A binder for this site on the flagellar protein FliJ from Burkholderiales faces a mixed chemical problem: helices that display aromatic and aliphatic side chains among glutamines and charged residues. The starting design is a 64-residue helical minibinder. Nothing here is measured; all structures and binding outcomes are computed.

Target: MSELRSLHTLLELEERRRDQALAHLRQVQSRLQQAQAQAEQLDQYRGDYQQRWSAQFSTAGTDMATLQCYQSFGDRLEQAVTQQEHIRNLAQTQFDRARQALLAQETRVAAVSKLIARRQAQARLAEDRREQKRNDEAAGRTAGLGSWNHPSGALA

Starting binder: SLSKEERRDEAIKAMFAFAMKPDRGEASEIVIERLDERLREIGFDEEERKKWIQTFKIIMGPKQ

Predicted structure:
Amino acid sequence: MSELRSLHTLLELEERRRDQALAHLRQVQSRLQQAQAQAEQLDQYRGDYQQRWSAQFSTAGTDMATLQCYQSFGDRLEQAVTQQEHIRNLAQTQFDRARQALLAQETRVAAVSKLIARRQAQARLAEDRREQKRNDEAAGRTAGLGSWNHPSGALA
Amino acid sequence: SLSKEERRDEAIKAMFAFAMKPDRGEASEIVIERLDERLREIGFDEEERKKWIQTFKIIMGPKQ
């Protein structure tokens, strides 16, 4: 059974790798959720700012220094919105990659589990054949006085 | 007491005012604390103030 012991060791390794991939996925999911919330908040602020100052600038009397100050802040705000959307997109890509990595690792765990199950079934079949052969040999020794004995050797 | 829309308008004004203040060498923590105090005076609860403060930090800072 040393082959089965080695396969169980491999299963434990692959299960640890799956658990690490799951922990990583949870971390990047939290980062994505935070990035989404931050991008939404910033976009909402930009909309509120634009609406407020669009209405303000439609009234006469605003001097050029005030307009330049508001435009400068508006430019900074647009740069922040663009950068925050980039951060969200990167976090989405990292999440998608982590999800794919977890799925791949789950497939590896399943493959090793199926191999172990196959080897265990093969070992049980081999033991059943050995037990049947021992029973046939014992019956053959008892039936040696009777002359005809048909062992179960036809089993696969 | 201020309506939800009035609080939002006051927050937008506060954010602009704090962002456009002349640099006097103050630590960013002090500026943030003063903005938080202003948001409390406007009537925001703690969770709402955290959201406005985070938005301010994003606009003003190069931090990721």

Substitutions are always in the binder, and the residues they contact belong to FliJ. Each mutant is built on and compared with the reference, the best design so far.

## Mutant 1

Lys51Gln+Ile59Ala+Gln64Thr replaces a lysine against FliJ's Gln41, an isoleucine nestled among Leu42, Tyr45, Phe73, Arg76 and Leu77, and a loop glutamine grazing Gln83. Predicted binding is far weaker than that of the starting design, which remains the reference. No reliable complex emerges. Alanine probably leaves a hydrophobic hollow unfilled, though its effect is not isolated.

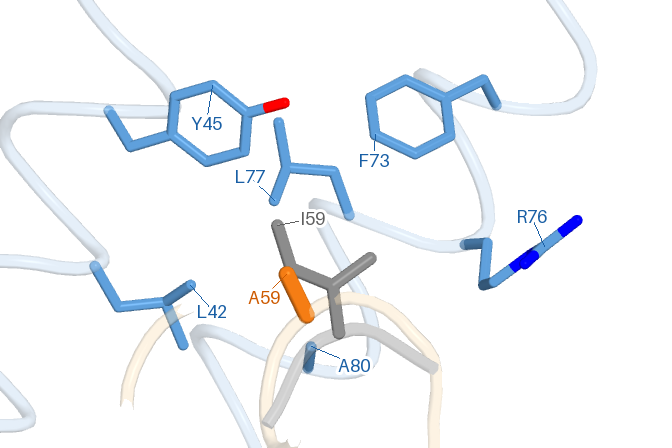
Ile59Ala near Leu42, Tyr45, Phe73 and Leu77, with the old side chain gray, the new one orange and target residues blue. Throughout, dashed lines are the polar contacts of just the one model drawn; a bond that most other predictions lack is treated as absent in the text.

## Mutant 2

Met60Trp+Gln64Asn changes a helix 3 methionine resting on FliJ's Arg76 and the glutamine near Gln83. Modelled binding deteriorates, so both substitutions are dropped. Tryptophan reaches Phe73 as well as Arg76, while asparagine finds no lasting partner. The rigid ring may fit less comfortably than flexible methionine, despite touching more.

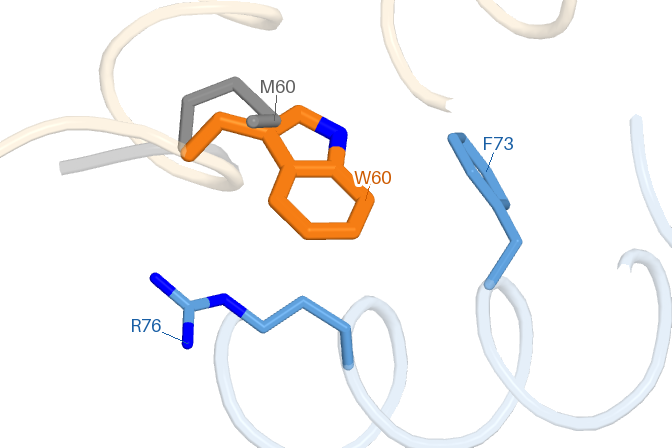
Met60Trp beside FliJ's Phe73 and Arg76.

## Mutant 3

In Ile12Thr+Pro22Leu+Ile58Leu, the outgoing Ile12 of helix 1 lies against FliJ's Tyr45, Asp48 and Arg52, Pro22 has no steady partner, and Ile58 meets Gln38 and Leu42. With these substitutions, the binder is predicted to bind better and becomes the reference.

Thr12 keeps Tyr45 and Asp48, Leu22 stays off the target, and Leu58 retains its partners. Salt bridges appear from binder Asp9 to Arg52 and from binder Asp23 to Arg76, while binder Met20 leaves Phe73. Helix 1 may settle into better charge pairing, but no single substitution can be credited.

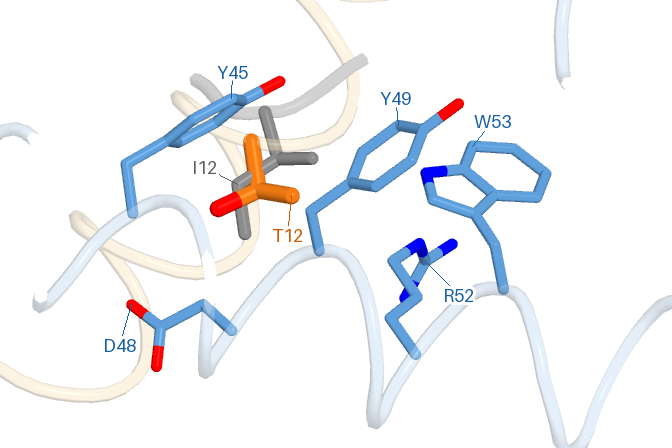
Ile12Thr among FliJ's Tyr45, Asp48, Tyr49 and Arg52.

## Mutant 4

Met15Phe+Phe16Ala+Lys51Leu alters a methionine on FliJ's Tyr45, a phenylalanine against Tyr49, Trp53, Cys69, Tyr70 and Phe73, and a lysine now only brushing Gln41. This mutant underperforms the reference in predicted binding and is set aside. Phe15 and Leu51 keep the old contacts, but Ala16 scarcely reaches Phe73. Uncovering that aromatic patch is the likeliest cost.

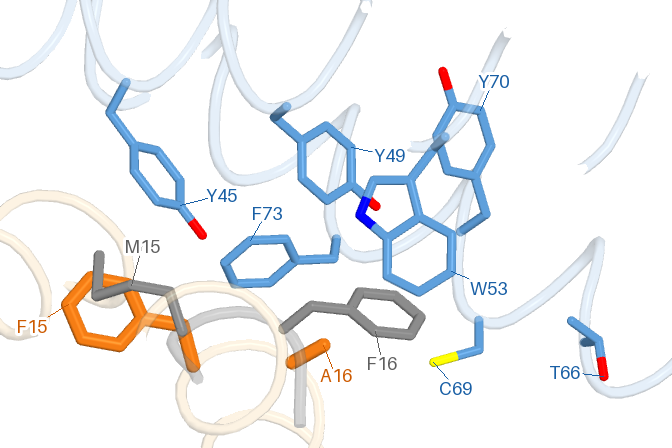
Met15Phe+Phe16Ala facing FliJ's Tyr45, Tyr49, Tyr70 and Phe73.

## Mutant 5

Ala19Met+Lys63His changes an alanine against FliJ's Phe73 and a loop lysine skimming Arg76. According to the model, binding is likely unaffected, and the reference stands. Met19 spans Phe73 and Arg76, but His63 has no stable contact and binder Met60 loses Arg76. The gains and losses may cancel.

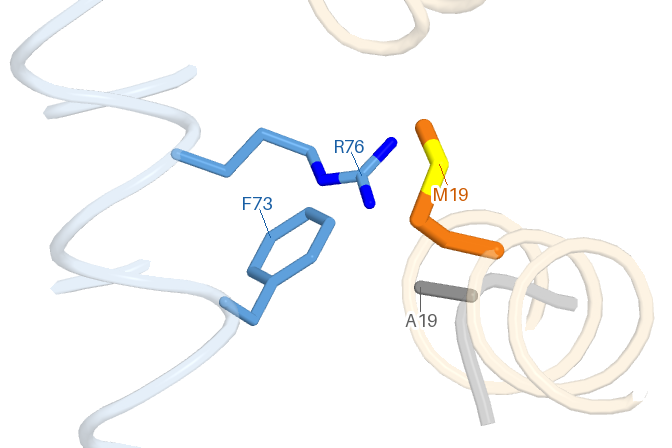
Ala19Met next to FliJ's Phe73 and Arg76.

## Mutant 6

Met15Ile+Lys51Asn replaces the methionine on FliJ's Tyr45 and the lysine at the edge of Gln41. In the prediction it looks like an improvement, and both substitutions carry forward. Ile15 still rests on Tyr45 and Asn51 only grazes Gln41, so the contacts do not explain the gain.

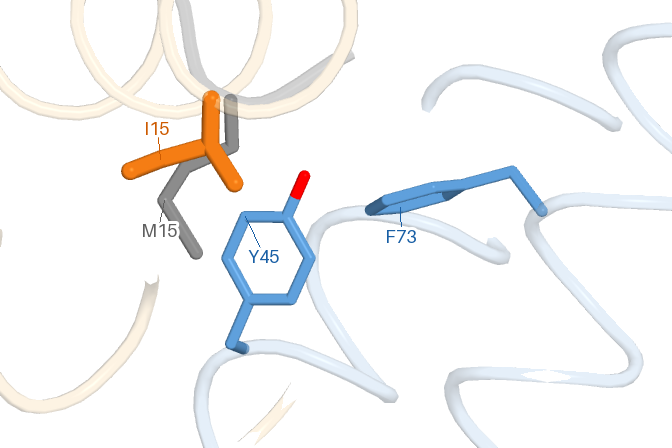
Met15Ile with FliJ's Tyr45 and Phe73.

## Mutant 7

Asp9Phe+Ile15Phe+Met60Asp exchanges the aspartate paired with FliJ's Arg52, the isoleucine on Tyr45 and the methionine on Arg76. Computed binding is far weaker than that of the reference, which is kept.

Phe9 lies against Arg52, Trp53 and Gln56, Phe15 adds Phe73, and Asp60 forms a salt bridge with Arg76. Binder Glu5 takes up pairing with Arg52, but binder Thr12 loses a backbone hydrogen bond to Tyr45. The rings may displace helix 1, and the new charge pair may not repay the cost of stripping water from aspartate.

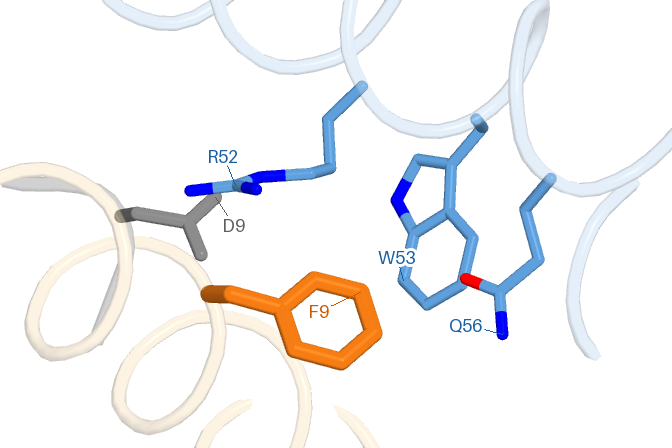
Asp9Phe beside FliJ's Arg52, Trp53 and Gln56.

## Mutant 8

Asp9Gln+Ile15Glu+Ile59Tyr alters the salt bridge to FliJ's Arg52, a contact with Tyr45, and the isoleucine in the hollow around Leu42 and Leu77. Predicted binding deteriorates sharply, and the mutant is discarded. The model cannot place the binder with confidence. A lost charge pair, a carboxylate in nonpolar packing and an oversized ring could each contribute.

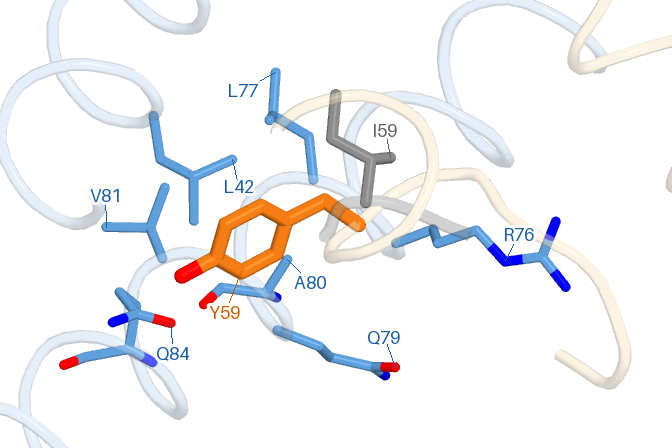
Ile59Tyr, overlaid on the earlier design's pose, near FliJ's Leu42, Arg76, Leu77 and Ala80.

## Mutant 9

Ala19Pro+Asp23Ser+Leu58Ile changes the alanine on FliJ's Phe73, the aspartate paired with Arg76, and the leucine against Gln38 and Leu42. With these in place, the binder is expected to bind far worse, so none is kept. Its bound position is uncertain. Since the starting design accommodates Ile58, suspicion falls on the lost salt bridge and on proline, which lacks the backbone NH that helix 1 needs for regular hydrogen bonding.

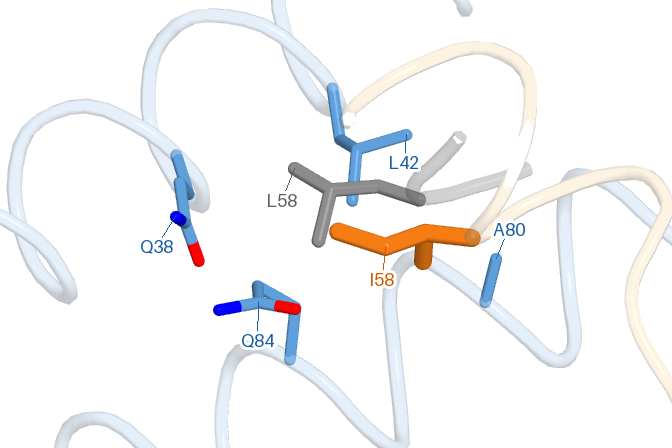
Leu58Ile near FliJ's Gln38, Leu42, Ala80 and Gln84.

## Mutant 10

Ile59Met+Met60Phe replaces the isoleucine in FliJ's hydrophobic hollow and its neighbor on Arg76. The mutant falls short of the reference in modelled binding and is dropped. Met59 keeps Phe73, Arg76 and Leu77 and adds a backbone hydrogen bond to Arg76, but loses Leu42 and Tyr45. Phe60 touches Phe73 and Arg76, as tryptophan does in mutant 2. Either poorer filling of the hollow or the ring at position 60 could be responsible.

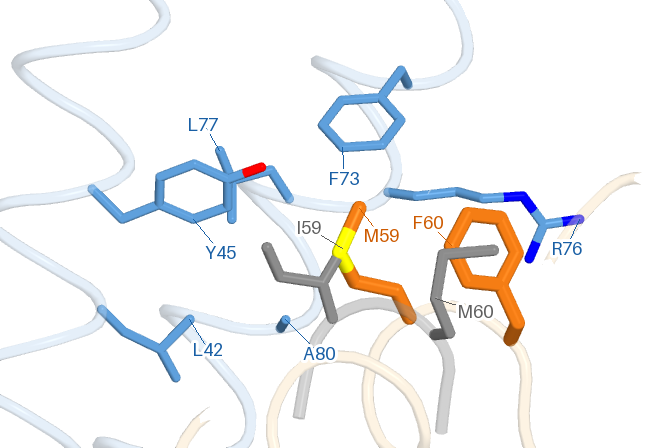
Ile59Met+Met60Phe among FliJ's Leu42, Tyr45, Phe73, Arg76 and Leu77.

## Mutant 11

Asp9Glu+Lys13Glu+Ile59Glu changes the aspartate bridging to FliJ's Arg52, a lysine close to that same positive charge, and the isoleucine in the hollow. The model indicates greatly diminished binding, leaving the reference unchanged. No dependable arrangement is found. The cost of burying a carboxylate at position 59 plausibly outweighs any relief of repulsion at position 13.

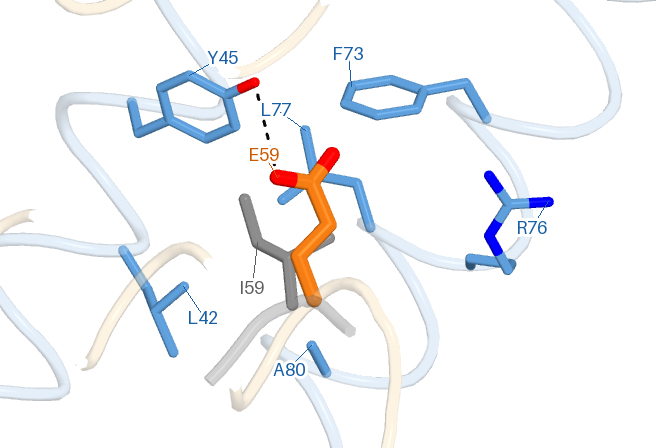
Ile59Glu amid FliJ's Leu42, Tyr45, Phe73 and Leu77.

## Mutant 12

Ile15Met+Met20Lys swaps the isoleucine on FliJ's Tyr45 and a methionine that, in this reference, lies against Cys69 and Phe73. Computationally it looks like a step backward and is not retained. Met15 keeps Tyr45, Lys20 merely brushes Cys69, and binder Thr12 gains Arg52 but loses its backbone hydrogen bond to Tyr45. Reduced nonpolar cover may matter, as may partly reversing mutant 6.

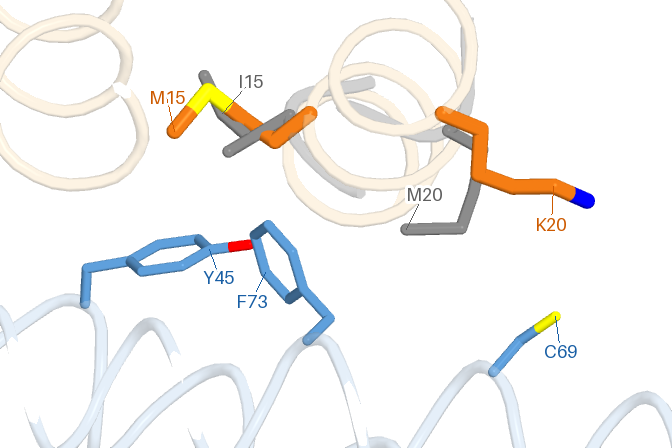
Ile15Met+Met20Lys with FliJ's Tyr45, Cys69 and Phe73.

## Mutant 13

Phe16Asn+Leu58Val+Ile59Val replaces the phenylalanine on FliJ's aromatic patch, the leucine on Gln38 and Leu42, and the isoleucine in the hollow. Predicted binding is much weaker than that of the reference, which stays. There is no trustworthy complex to inspect, but shrinking all three side chains probably removes too much hydrophobic surface.

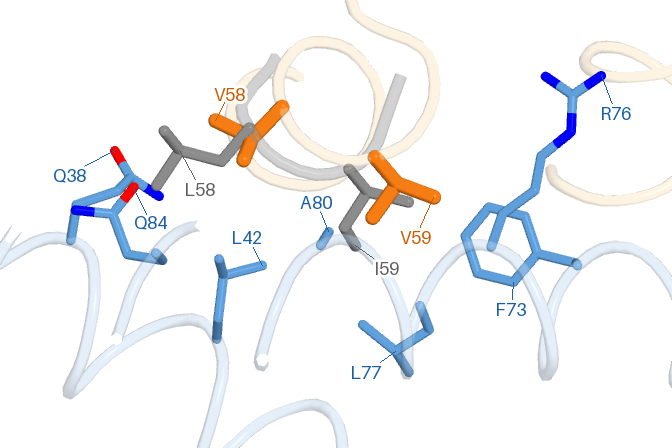
Leu58Val+Ile59Val near FliJ's Gln38, Leu42, Phe73 and Leu77.

## Mutant 14

Arg8Phe+Phe16Met+Gln54Met changes an arginine paired with FliJ's Asp48, the phenylalanine on Tyr49, Cys69, Tyr70 and Phe73, and a glutamine skimming Gln38 and Gln41. Modelled binding improves, making this the reference.

Phe8 lies across Tyr45, Asp48, Tyr49 and Arg52, Met16 retains the aromatic partners, and Met54 settles against Gln41. Binder Ile15 also gains Phe73. Broader packing may more than replace the salt bridge, although the individual contributions are unresolved.

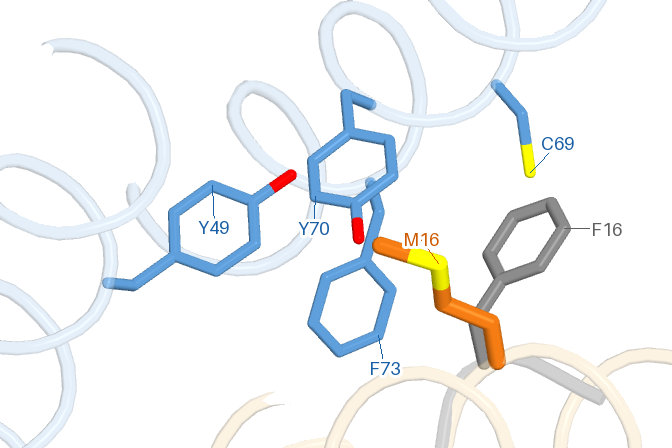
Phe16Met, with the old binder overlaid on the new pose, beside FliJ's Tyr49, Cys69, Tyr70 and Phe73.

## Mutant 15

Arg40Ala+Asn51Lys+Thr55Ile alters a helix 2 arginine with no regular partner, an asparagine making a backbone hydrogen bond with FliJ's Gln41, and a threonine that hydrogen-bonds to Gln41 and touches Tyr45. With these in place, the binder is expected to bind about equally well, and the reference holds. Ala40 stays clear, Lys51 grazes Gln41, Ile55 keeps only Tyr45, and binder Ile59 loses Leu42. The hydrogen bonds to Gln41 apparently contribute little.

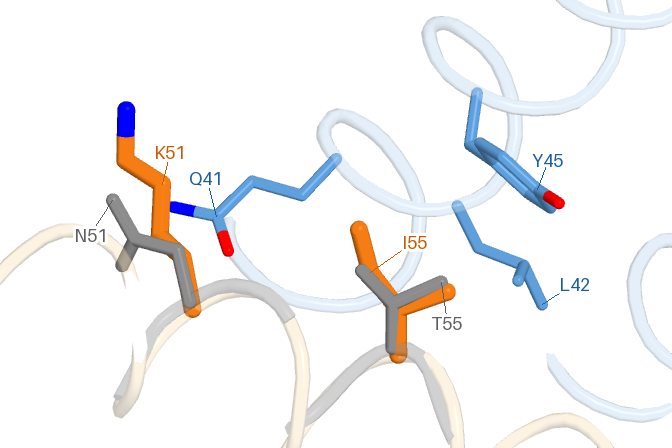
Asn51Lys+Thr55Ile near FliJ's Gln41, Leu42 and Tyr45.

## Mutant 16

Arg34Lys+Arg40Ala+Thr55Ile changes two helix 2 arginines outside the interface and the threonine on FliJ's Gln41 and Tyr45. The mutant roughly matches the reference in predicted binding and is not adopted. Lys34 and Ala40 make no lasting contacts, Ile55 rests on Tyr45, and the hydrogen bonds to Gln41 again disappear. Nonpolar packing may compensate for them.

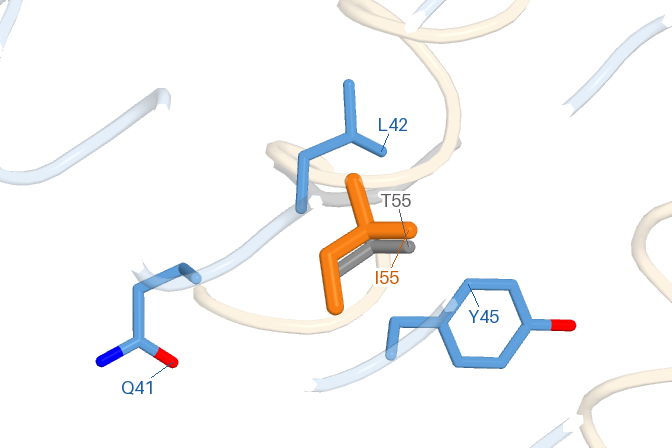
Thr55Ile beside FliJ's Gln41, Leu42 and Tyr45.

## The resulting design

Mutant 14 is the best overall, with a confidently modelled interface and far better predicted binding than the start. It carries Arg8Phe+Ile12Thr+Met15Ile+Phe16Met+Pro22Leu+Lys51Asn+Gln54Met+Ile58Leu.

Final binder: SLSKEERFDEATKAIMAFAMKLDRGEASEIVIERLDERLREIGFDEEERKNWIMTFKLIMGPKQ

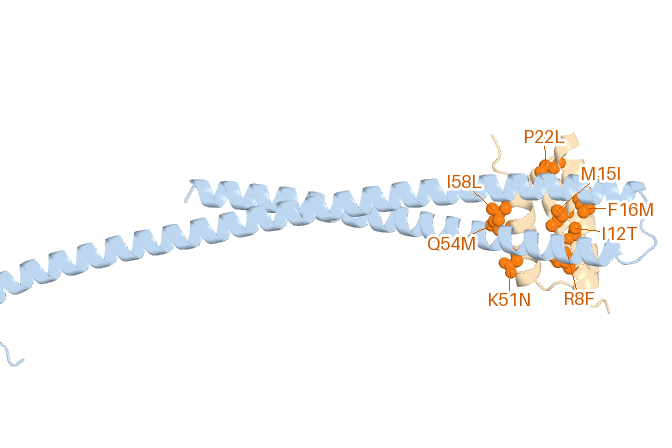
The final complex, with FliJ pale blue, the binder pale orange and side chains differing from the start as orange spheres.

The predictions favor hydrophobic packing from helices 1 and 3, flanked by acidic residues. On helix 3, that means Ile59 among FliJ's Leu42, Tyr45, Phe73 and Leu77, supported by binder Trp52, Met54, Leu58 and a flexible Met60. On helix 1, it means Phe8, Ile15 and a large nonpolar residue at 16 covering the target's aromatics, with a small Thr12 hydrogen-bonding to Tyr45. Binder Asp9 and Asp23 pair with target Arg52 and Arg76, while binder positions 34, 40, 51 and 55 appear tolerant.

Because every mutant combines substitutions, these preferences remain inferences. The predictions argue against replacing Ile59, placing small or polar residues at 16, rings or aspartate at 60, charges at 15 or 20, or proline at 19, and against removing the aspartates that meet FliJ's arginines.